A tyrosine on a helix, with a phenylalanine beside it and a glycine one turn back, was the most distinctive residue of this site. The target was a type II toxin-antitoxin system RelE/ParE family toxin from Lacticaseibacillus, and the binder was a 126-residue nanobody.

Target sequence: MYRVNIYPEARADLFKLEAYLTQSFGHRIANQKIKSLLDQLDGLSYFPRLGKRVPQFVEMESANLFTLQAGKNTVLYHVNDDQAVISIYAVIDIRSELIRAKAFFFRERD

Starting nanobody: QVQLVESGGGSVQAGGSLRLSCAASGNTFSIKVLGWFRQAPGKEREGVAALFRSTGITYYADSVKGRFTVSLDNAKNTVYLQMNSLKPEDTALYYCAAELETDDYGSNRPREFQYWGQGTQVTVSA

Structure prediction before any mutation:
Amino acid sequence: MYRVNIYPEARADLFKLEAYLTQSFGHRIANQKIKSLLDQLDGLSYFPRLGKRVPQFVEMESANLFTLQAGKNTVLYHVNDDQAVISIYAVIDIRSELIRAKAFFFRERD
Amino acid sequence: QVQLVESGGGSVQAGGSLRLSCAASGNTFSIKVLGWFRQAPGKEREGVAALFRSTGITYYADSVKGRFTVSLDNAKNTVYLQMNSLKPEDTALYYCAAELETDDYGSNRPREFQYWGQGTQVTVSA
């Protein structure tokens, strides 16, 4: 089973998302939605390749960069088969141009 | 603080069906994942199915996909494993297990099942 590791940037994204949801829908609904998202991230321990492989920007040899759709959010993550580790890089709005920029930024991190 | 009691094991011919039950009691409020595991004689214990309590998301081992279904009755705090199209290779001692919630966004998120049932035997004859 793979270990899930949430990068500092993704933790910050989750905090911002929780704050937005709390302001918009209240603490109870925000907590429920964050728990659901975390459960989906934890599910990658069983199915590391549940997401879609990022189309290659691809002069880079980053073979294991994926996106997972979790409601209205896109999760950018990497699969390290050698260490059995999932690295969660970002959690962002599904329609955001930011996903491409973050994929480019993280493409060689692991 | 969580007790898990399995039932529903028994003997069946290949192609048959069984339904296992796991009744959870005690401090069940904190349960995050309910899992089914099995161990055949001389083999390592293996995961069979898992259910995330708050979302209802389920996962299955490849060897049982399409044949086994895990479900939860929240009112009874009971998780079920419906086992169809049983094969002799499914013969094992079946365990129910529970993983408790963690409190935060912790950076490392391992799978750890803290509570285990005693097991129920499933025997599938050719």
């Amino acid at each position: 089973m793979y270990r899930v590791n949430i990068y500092p940037e993704a933790r910050a994204d989750l905090f911002k998302l929780e704050a937005y949801l709390t302001q918009s829908f209240g603490h109870r609904i925000a907590n429920q939605k964050i728990k659901s998202l975390l459960d989906q991230l934890d599910g990658l321990s069983y199915f590391p390749r549940l997401g879609k492989r990022v189309p290659q920007f691809v002069e880079m040899e980053s073979a294991n960069l994926f996106t997972l759709q979790a409601g209205k959010n896109t999760v950018l993550y990497h699969v390290n088969d050698d260490q059995a580790v999932i690295s969660i890089y970002a959690v962002i709005d599904i329609r955001s141009e930011l996903i491409r920029a973050k994929a480019f930024f993280f493409r060689e991190r692991d | 603080q969580v007790q898990l009691v399995e039932s529903g094991g028994g003997s069946v011919q290949a192609g048959g069906s069984l339904r296992l039950s796991c009744a959870a009691s005690g401090n069940t409020f904190s349960i995050k994942v309910l899992g089914w595991f099995r161990q055949a004689p001389g083999k390592e214990r293996e995961g069979v199915a898992a259910l995330f309590r708050s979302t209802g998301i389920t996962y299955y081992a490849d060897s049982v996909k399409g044949r086994f279904t895990v479900s939860l009755d929240n009112a009874k705090n009971t998780v079920y494993l419906q086992m169809n199209s049983l094969k002799p290779e499914d013969t094992a001692l079946y365990y129910c297990a529970a993983e408790l919630e963690t409190d935060d966004y912790g950076s490392n998120r391992p799978r750890e099942f803290q509570y285990w049932g005693q097991g129920t035997q499933v025997t599938v004859s050719a």

Every structure and binding effect described here was computed, not measured. Numbering ran sequentially along each chain rather than by an antibody scheme. Each step mutated the reference, meaning the best nanobody so far.

Step 1 made S107D in CDR3. The starting design had no reliable placement on the target, so its Ser107 had no assignable partners. Under S107D, predicted binding was worse. The variant could not be placed either, leaving no contacts to explain the decline.

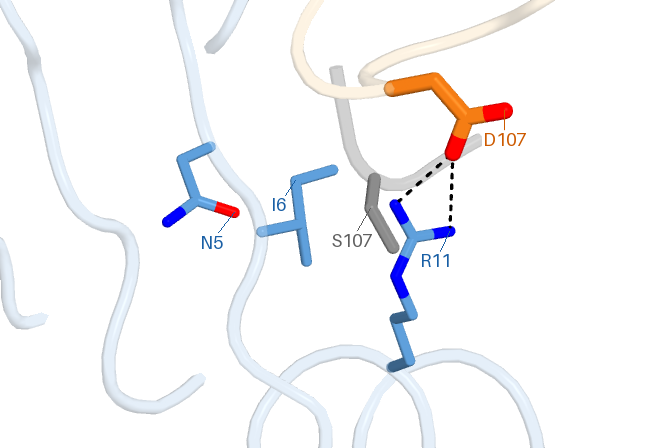
S107D near target Asn5, Ile6 and Arg11, with the old side chain gray, the new one orange and target residues blue. Throughout, dashed lines are the polar contacts of just the one model drawn; the text counts only contacts that most of the models share.

Step 2 logged A50I in CDR2 of the starting design, where Ala50 likewise had no known partners. Predicted affinity improved, and the variant became the reference. The nanobody now took a defined position, with its Ile50 against target Tyr46 and Phe47. The larger hydrophobic side chain probably reached aromatic surface that alanine could not.

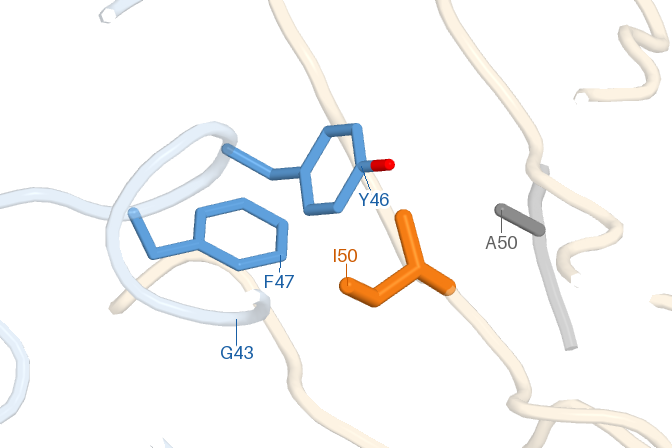
A50I beside target Gly43, Tyr46 and Phe47.

Step 3 repeated S107D on this background, where binder Ser107 grazed target Val4. The variant was predicted to bind about the same and was not kept. Its Asp107 formed a salt bridge with target Arg11, perhaps only repaying the cost of drawing both charges away from water.

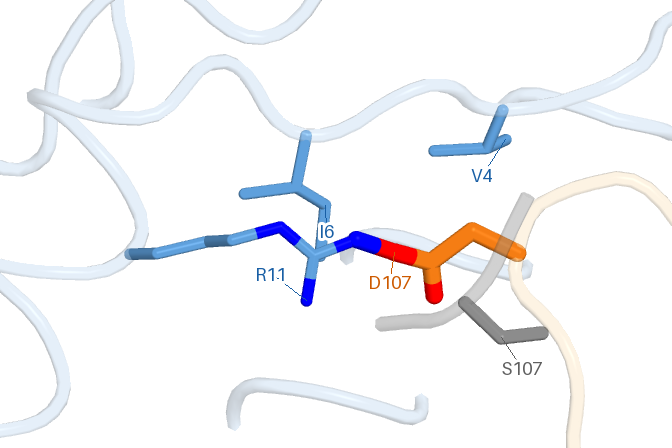
S107D with target Val4, Ile6 and Arg11.

Step 4 made E112F in CDR3, where the glutamate brushed target Met1. With E112F, the binder likely ranked alongside the reference, which stayed in place. The phenylalanine also only brushed Met1, apparently finding little to bury against. Binder Asn108 gained a hydrogen bond to target Arg3 without evident benefit.

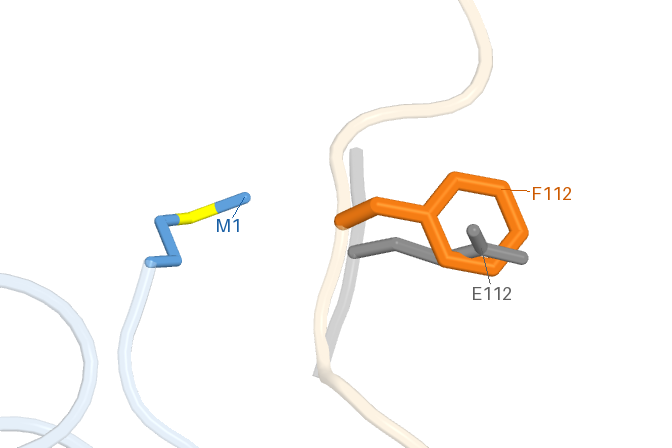
E112F next to target Met1.

Step 5 made F52I in CDR2, replacing a ring that lay against target Asp39, Asp42 and Gly43. In predicted binding, the variant was severely impaired, and it was dropped. It had no dependable docking position. Glycine leaves an open patch on a helix, which a flat ring plausibly covered better than branched isoleucine.

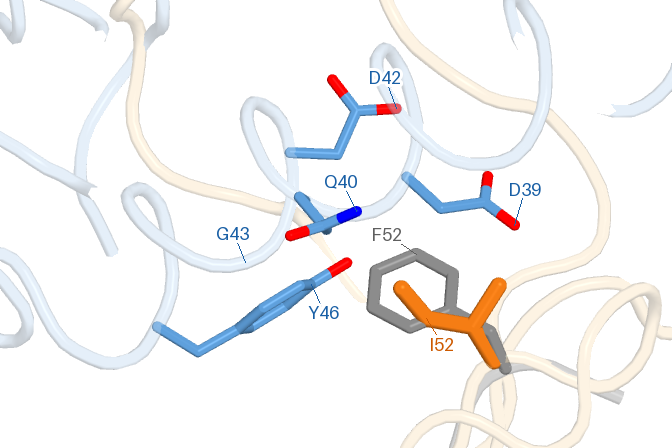
F52I laid onto the reference pose, with target Asp39, Gln40, Asp42, Gly43 and Tyr46.

Step 6 combined Y59Q in CDR2 with E112F. Binder Tyr59 rested on target Gln40, Gly43, Phe47 and Leu50, while binder Glu112 skimmed target Met1. For modelled binding, the pair was beneficial, and both mutations were carried forward. The new Gln59 hydrogen-bonded to the backbone of target Gln40 and kept the other packing, while the new Phe112 still only skimmed Met1. Since E112F alone had been neutral, the glutamine was the likelier contributor, although it was never tested by itself.

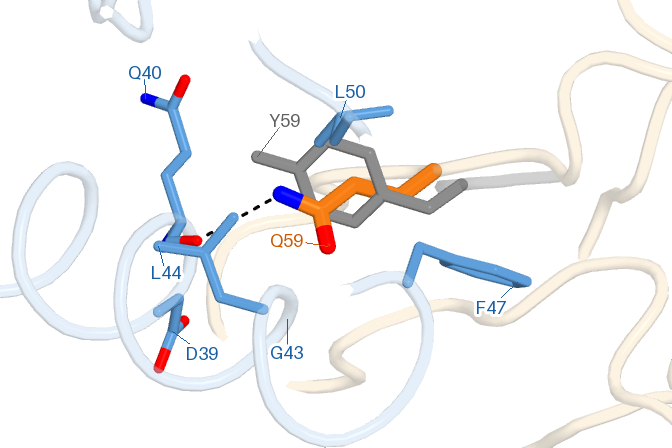
Y59Q among target Gln40, Gly43, Phe47 and Leu50.

Step 7 made F113V in CDR3, where the phenylalanine pressed against target Met1 and Tyr46. Under F113V, computed binding was far better, and this became the reference. The valine hardly reached either residue, but binder Phe37, in the framework, now met target Tyr46. Binder Arg111 also gained hydrogen bonds to target Ser45 and the backbone of target Asp42. The bulky ring may have been keeping these other residues from settling onto the helix.

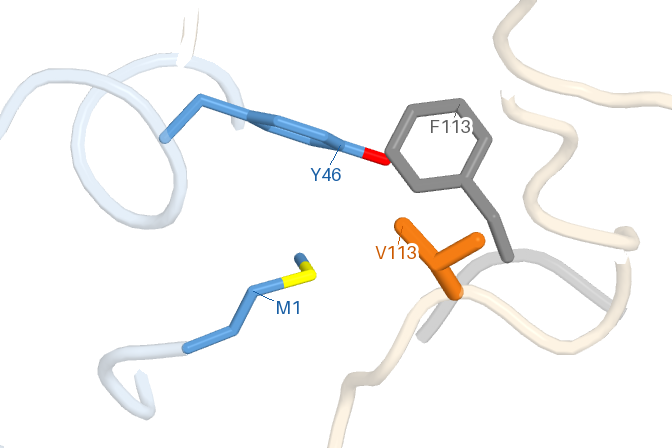
F113V near target Met1 and Tyr46.

Step 8 logged F52L with Q59Y. Binder Phe52 covered target Asp39, Asp42 and Gly43, and binder Gln59 held the backbone of target Gln40 along with its nearby packing. Predicted affinity worsened sharply, and the pair was discarded. No trustworthy complex emerged. Losing the ring, the hydrogen bond or both could have been responsible.

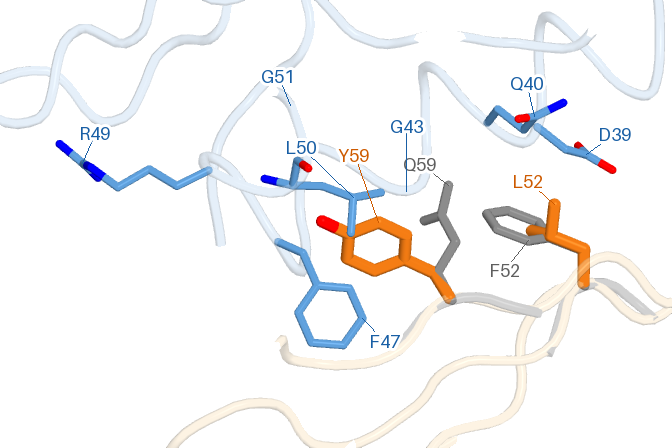
F52L and Q59Y laid onto the reference pose, with target Asp39, Gln40, Gly43, Phe47 and Leu50.

Step 9 paired V33W in CDR1 with F52N. The valine touched target Tyr46, and the phenylalanine occupied its patch around target Gly43. This variant was predicted to bind far worse and was set aside. It found no settled position. Tryptophan may have crowded the tyrosine, and asparagine may have left the patch uncovered, but the effects could not be separated.

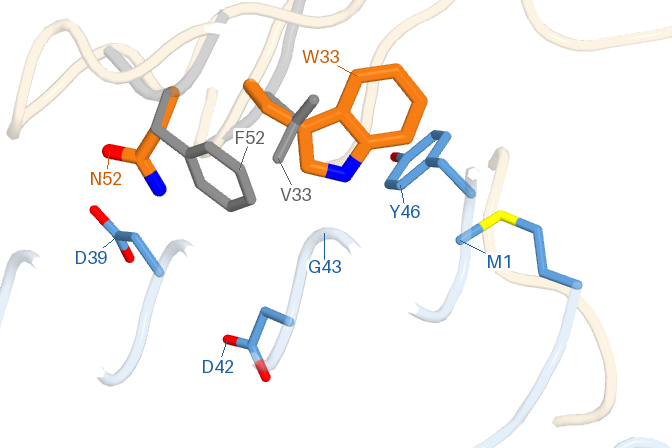
V33W and F52N laid onto the reference pose, with target Asp39, Asp42, Gly43 and Tyr46.

Step 10 joined F52L with T55E, both in CDR2. Binder Phe52 sat on the same patch, while binder Thr55 leaned on target Lys35 and hydrogen-bonded to target Asp39. With these mutations, the binder likely ranked far below the reference, and neither was kept. Its placement was uncertain. Besides the missing ring, a glutamate close to Asp39 could have brought charge repulsion, though neither mutation was isolated.

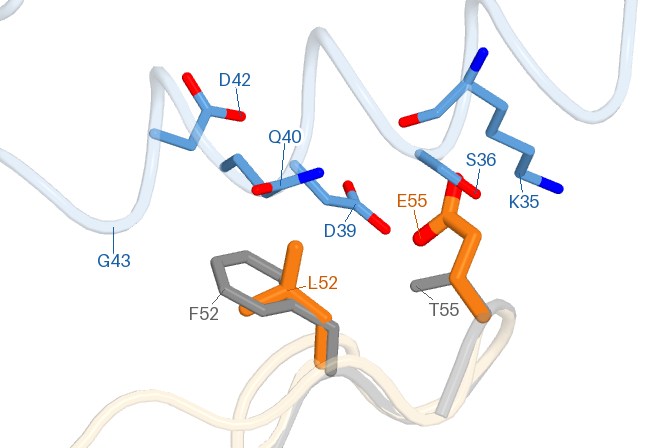
F52L and T55E laid onto the reference pose, with target Lys35, Asp39, Asp42 and Gly43.

Step 11 made R111K and F112Y in CDR3. Binder Arg111 lay against target Asp42, formed a salt bridge with it, and hydrogen-bonded to its backbone and to target Ser45. Binder Phe112 grazed target Met1. Binding-wise, the variant was predicted to be heavily impaired, so the reference stood. The lysine held no lasting contact, and the tyrosine still only grazed Met1. This pointed toward the loss of arginine's branched head, which can donate several hydrogen bonds at once, without clearing F112Y.

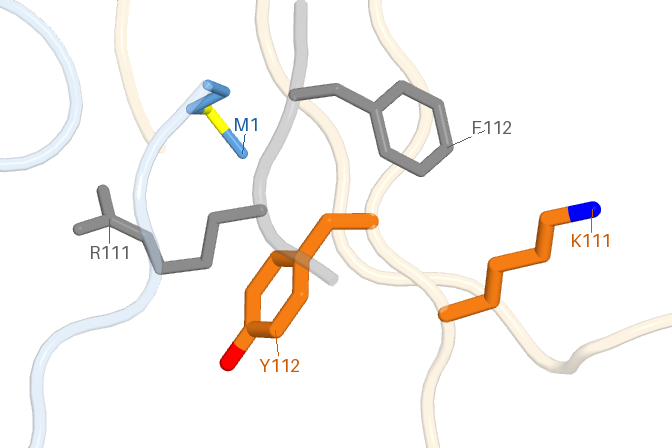
R111K and F112Y near target Met1, with the old binder laid onto the new pose.

Step 12 made F52Y, adding a hydroxyl to the ring over target Asp39, Asp42 and Gly43. For predicted binding, F52Y was detrimental, and it was not retained. The tyrosine kept that packing and hydrogen-bonded to Asp42 and the Gly43 backbone. Binder Ile57 gained contact with target Asp39, but binder Arg111 lost its packing against Asp42. The hydroxyl may have disturbed the arginine, or cost more to bury than its bonds returned.

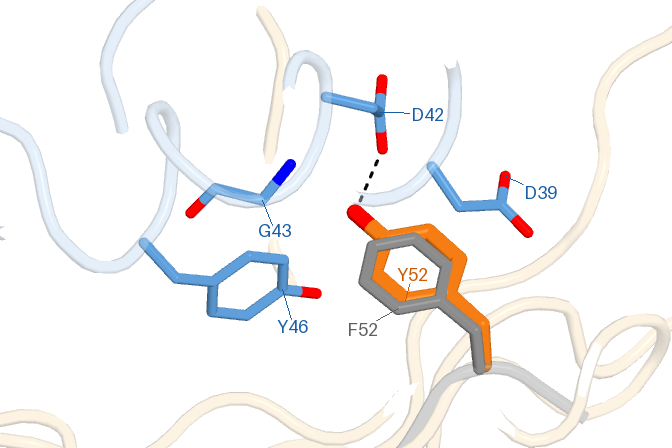
F52Y with target Asp39, Asp42, Gly43 and Tyr46.

Step 13 made S54A in CDR2, where the serine lightly touched target Lys35 and Asp39. Under S54A, expected binding was essentially unaffected, and the reference remained. The alanine kept only a faint contact with Lys35, suggesting that the serine hydroxyl had contributed little.

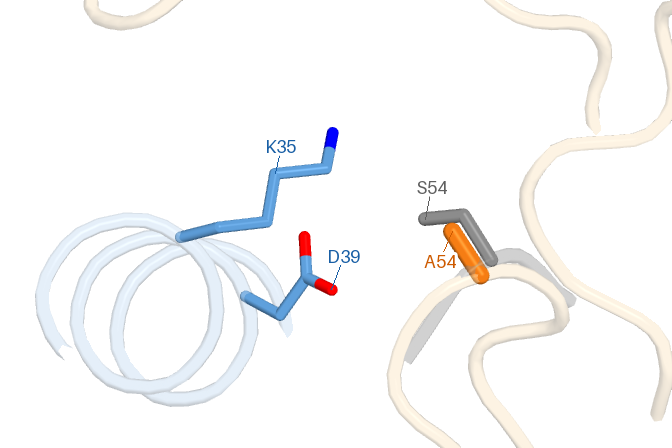
S54A beside target Lys35 and Asp39.

Step 14 logged Y105R at a CDR3 position with no consistent target contact. Predicted affinity was maintained, and the mutation was not adopted. The arginine found no steady partner either, as would suit a position outside the interface. A new backbone hydrogen bond from binder Asn108 to target Arg3 made no apparent difference.

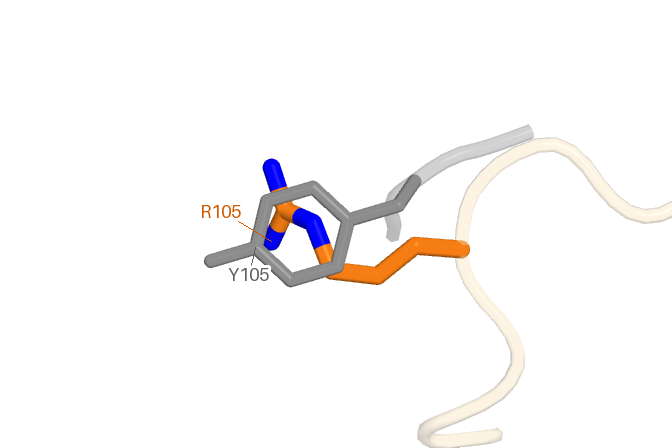
Y105R, with no target residue close enough to be drawn.

Step 15 made R111E, reversing the charge of the residue that held target Asp42 and Ser45. The variant bound worse in the prediction and was dropped. The glutamate lost those interactions and merely brushed target Met1. An acidic side chain presumably could not replace a hydrogen-bond donor facing an aspartate.

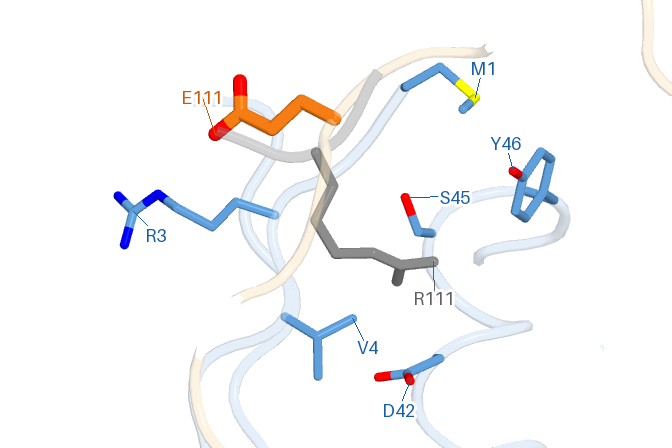
R111E with target Met1, Asp42, Ser45 and Tyr46.

Step 16 made V33A, shortening the CDR1 side chain that rested on target Tyr46. With V33A, the binder likely ranked far below the reference, so valine stayed. The alanine had no stable target contact, and new packing between binder Asn108 and target Arg3 did not compensate. Removing the two methyl groups probably opened a gap beside the tyrosine.

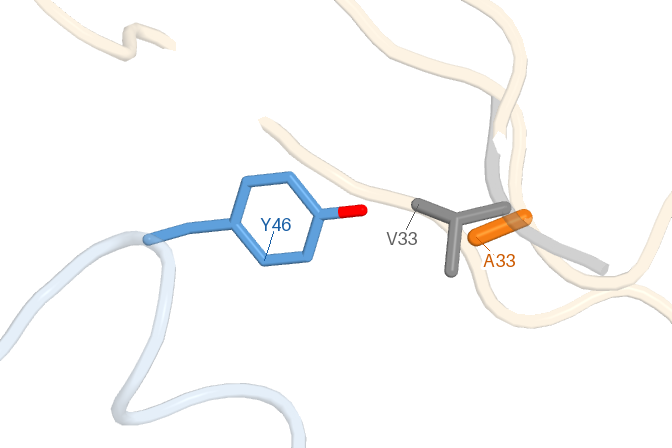
V33A next to target Tyr46.

Step 17 made R111Y, exchanging the arginine bonded to target Asp42 and Ser45 for an aromatic residue. In computed binding, the variant was greatly impaired, and it was discarded. The tyrosine lay against Ser45 without the salt bridge or hydrogen bonds. Every replacement tried here had lost that network, which suggested a need for arginine's shape as well as its charge. The contacts did not explain why glutamate cost less than tyrosine.

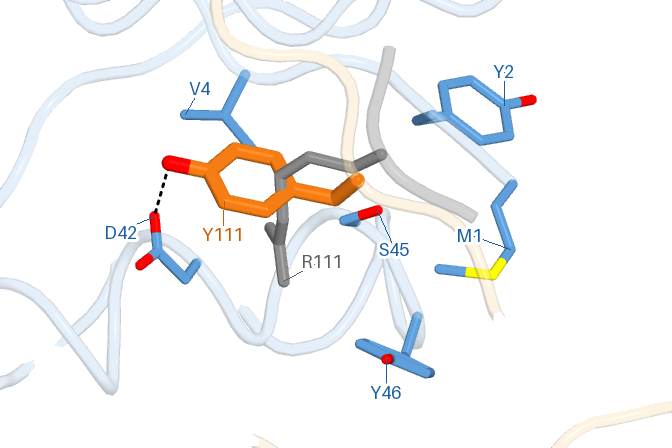
R111Y with target Met1, Asp42, Ser45 and Tyr46.

Step 18 made E99M in CDR3, where the glutamate hydrogen-bonded to target Tyr46. For predicted binding, E99M was strongly detrimental, and it was not kept. The variant could not be positioned reliably. Methionine is a poor hydrogen-bond acceptor and probably left the tyrosine without its polar partner.

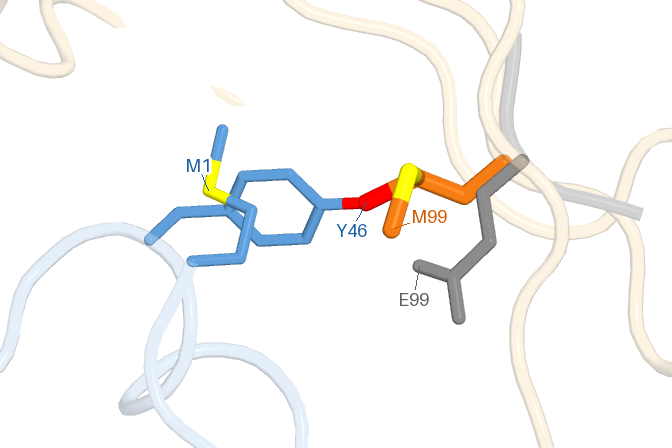
E99M laid onto the reference pose, with target Met1 and Tyr46.

The best design overall was the reference set at step 7, carrying A50I, Y59Q, E112F and F113V. It was predicted to bind far better than the start, with a confidently modelled interface.

Final nanobody: QVQLVESGGGSVQAGGSLRLSCAASGNTFSIKVLGWFRQAPGKEREGVAILFRSTGITQYADSVKGRFTVSLDNAKNTVYLQMNSLKPEDTALYYCAAELETDDYGSNRPRFVQYWGQGTQVTVSA

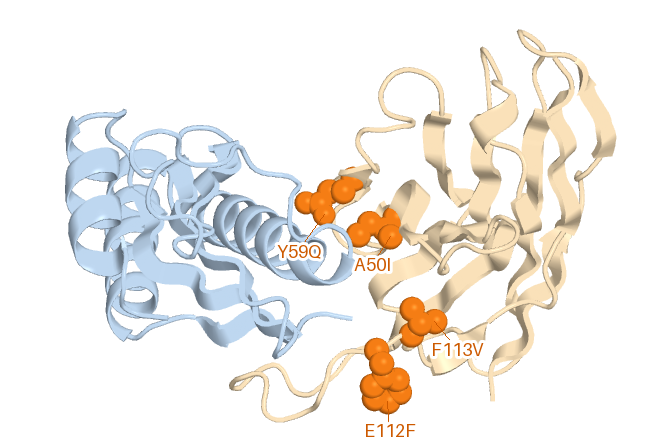
The whole final complex, with the target pale blue, the binder pale orange and side chains that differ from the start as orange spheres.

The predictions favored a binder that surrounded target Tyr46 and Phe47. Binder Val33, Phe37, Ile50 and Ala61 supplied hydrophobic surface, and binder Glu99 gave the tyrosine a hydrogen-bond partner. Size mattered in both directions: alanine appeared too small at binder positions 33 and 50, whereas valine did far better than phenylalanine at 113.

Along the same helix, they favored phenylalanine at binder position 52 over target Gly43, arginine at 111 against target Asp42 and Ser45, and probably glutamine at 59 for the backbone of target Gln40. Binder Lys32, Thr55 and Ile57 completed the interface with, respectively, a salt bridge to target Asp42, a hydrogen bond to target Asp39 and packing against target Ser36 and Gln40, though none was tested alone.

Single mutations at binder positions 54, 105, 107 and 112 changed little once the nanobody had a defined position, even when they added a polar contact. The changes the predictions argued against were removing or hydroxylating the binder's Phe52 ring, shrinking its Val33, and replacing its Glu99 or Arg111 with side chains unable to make the same bonds.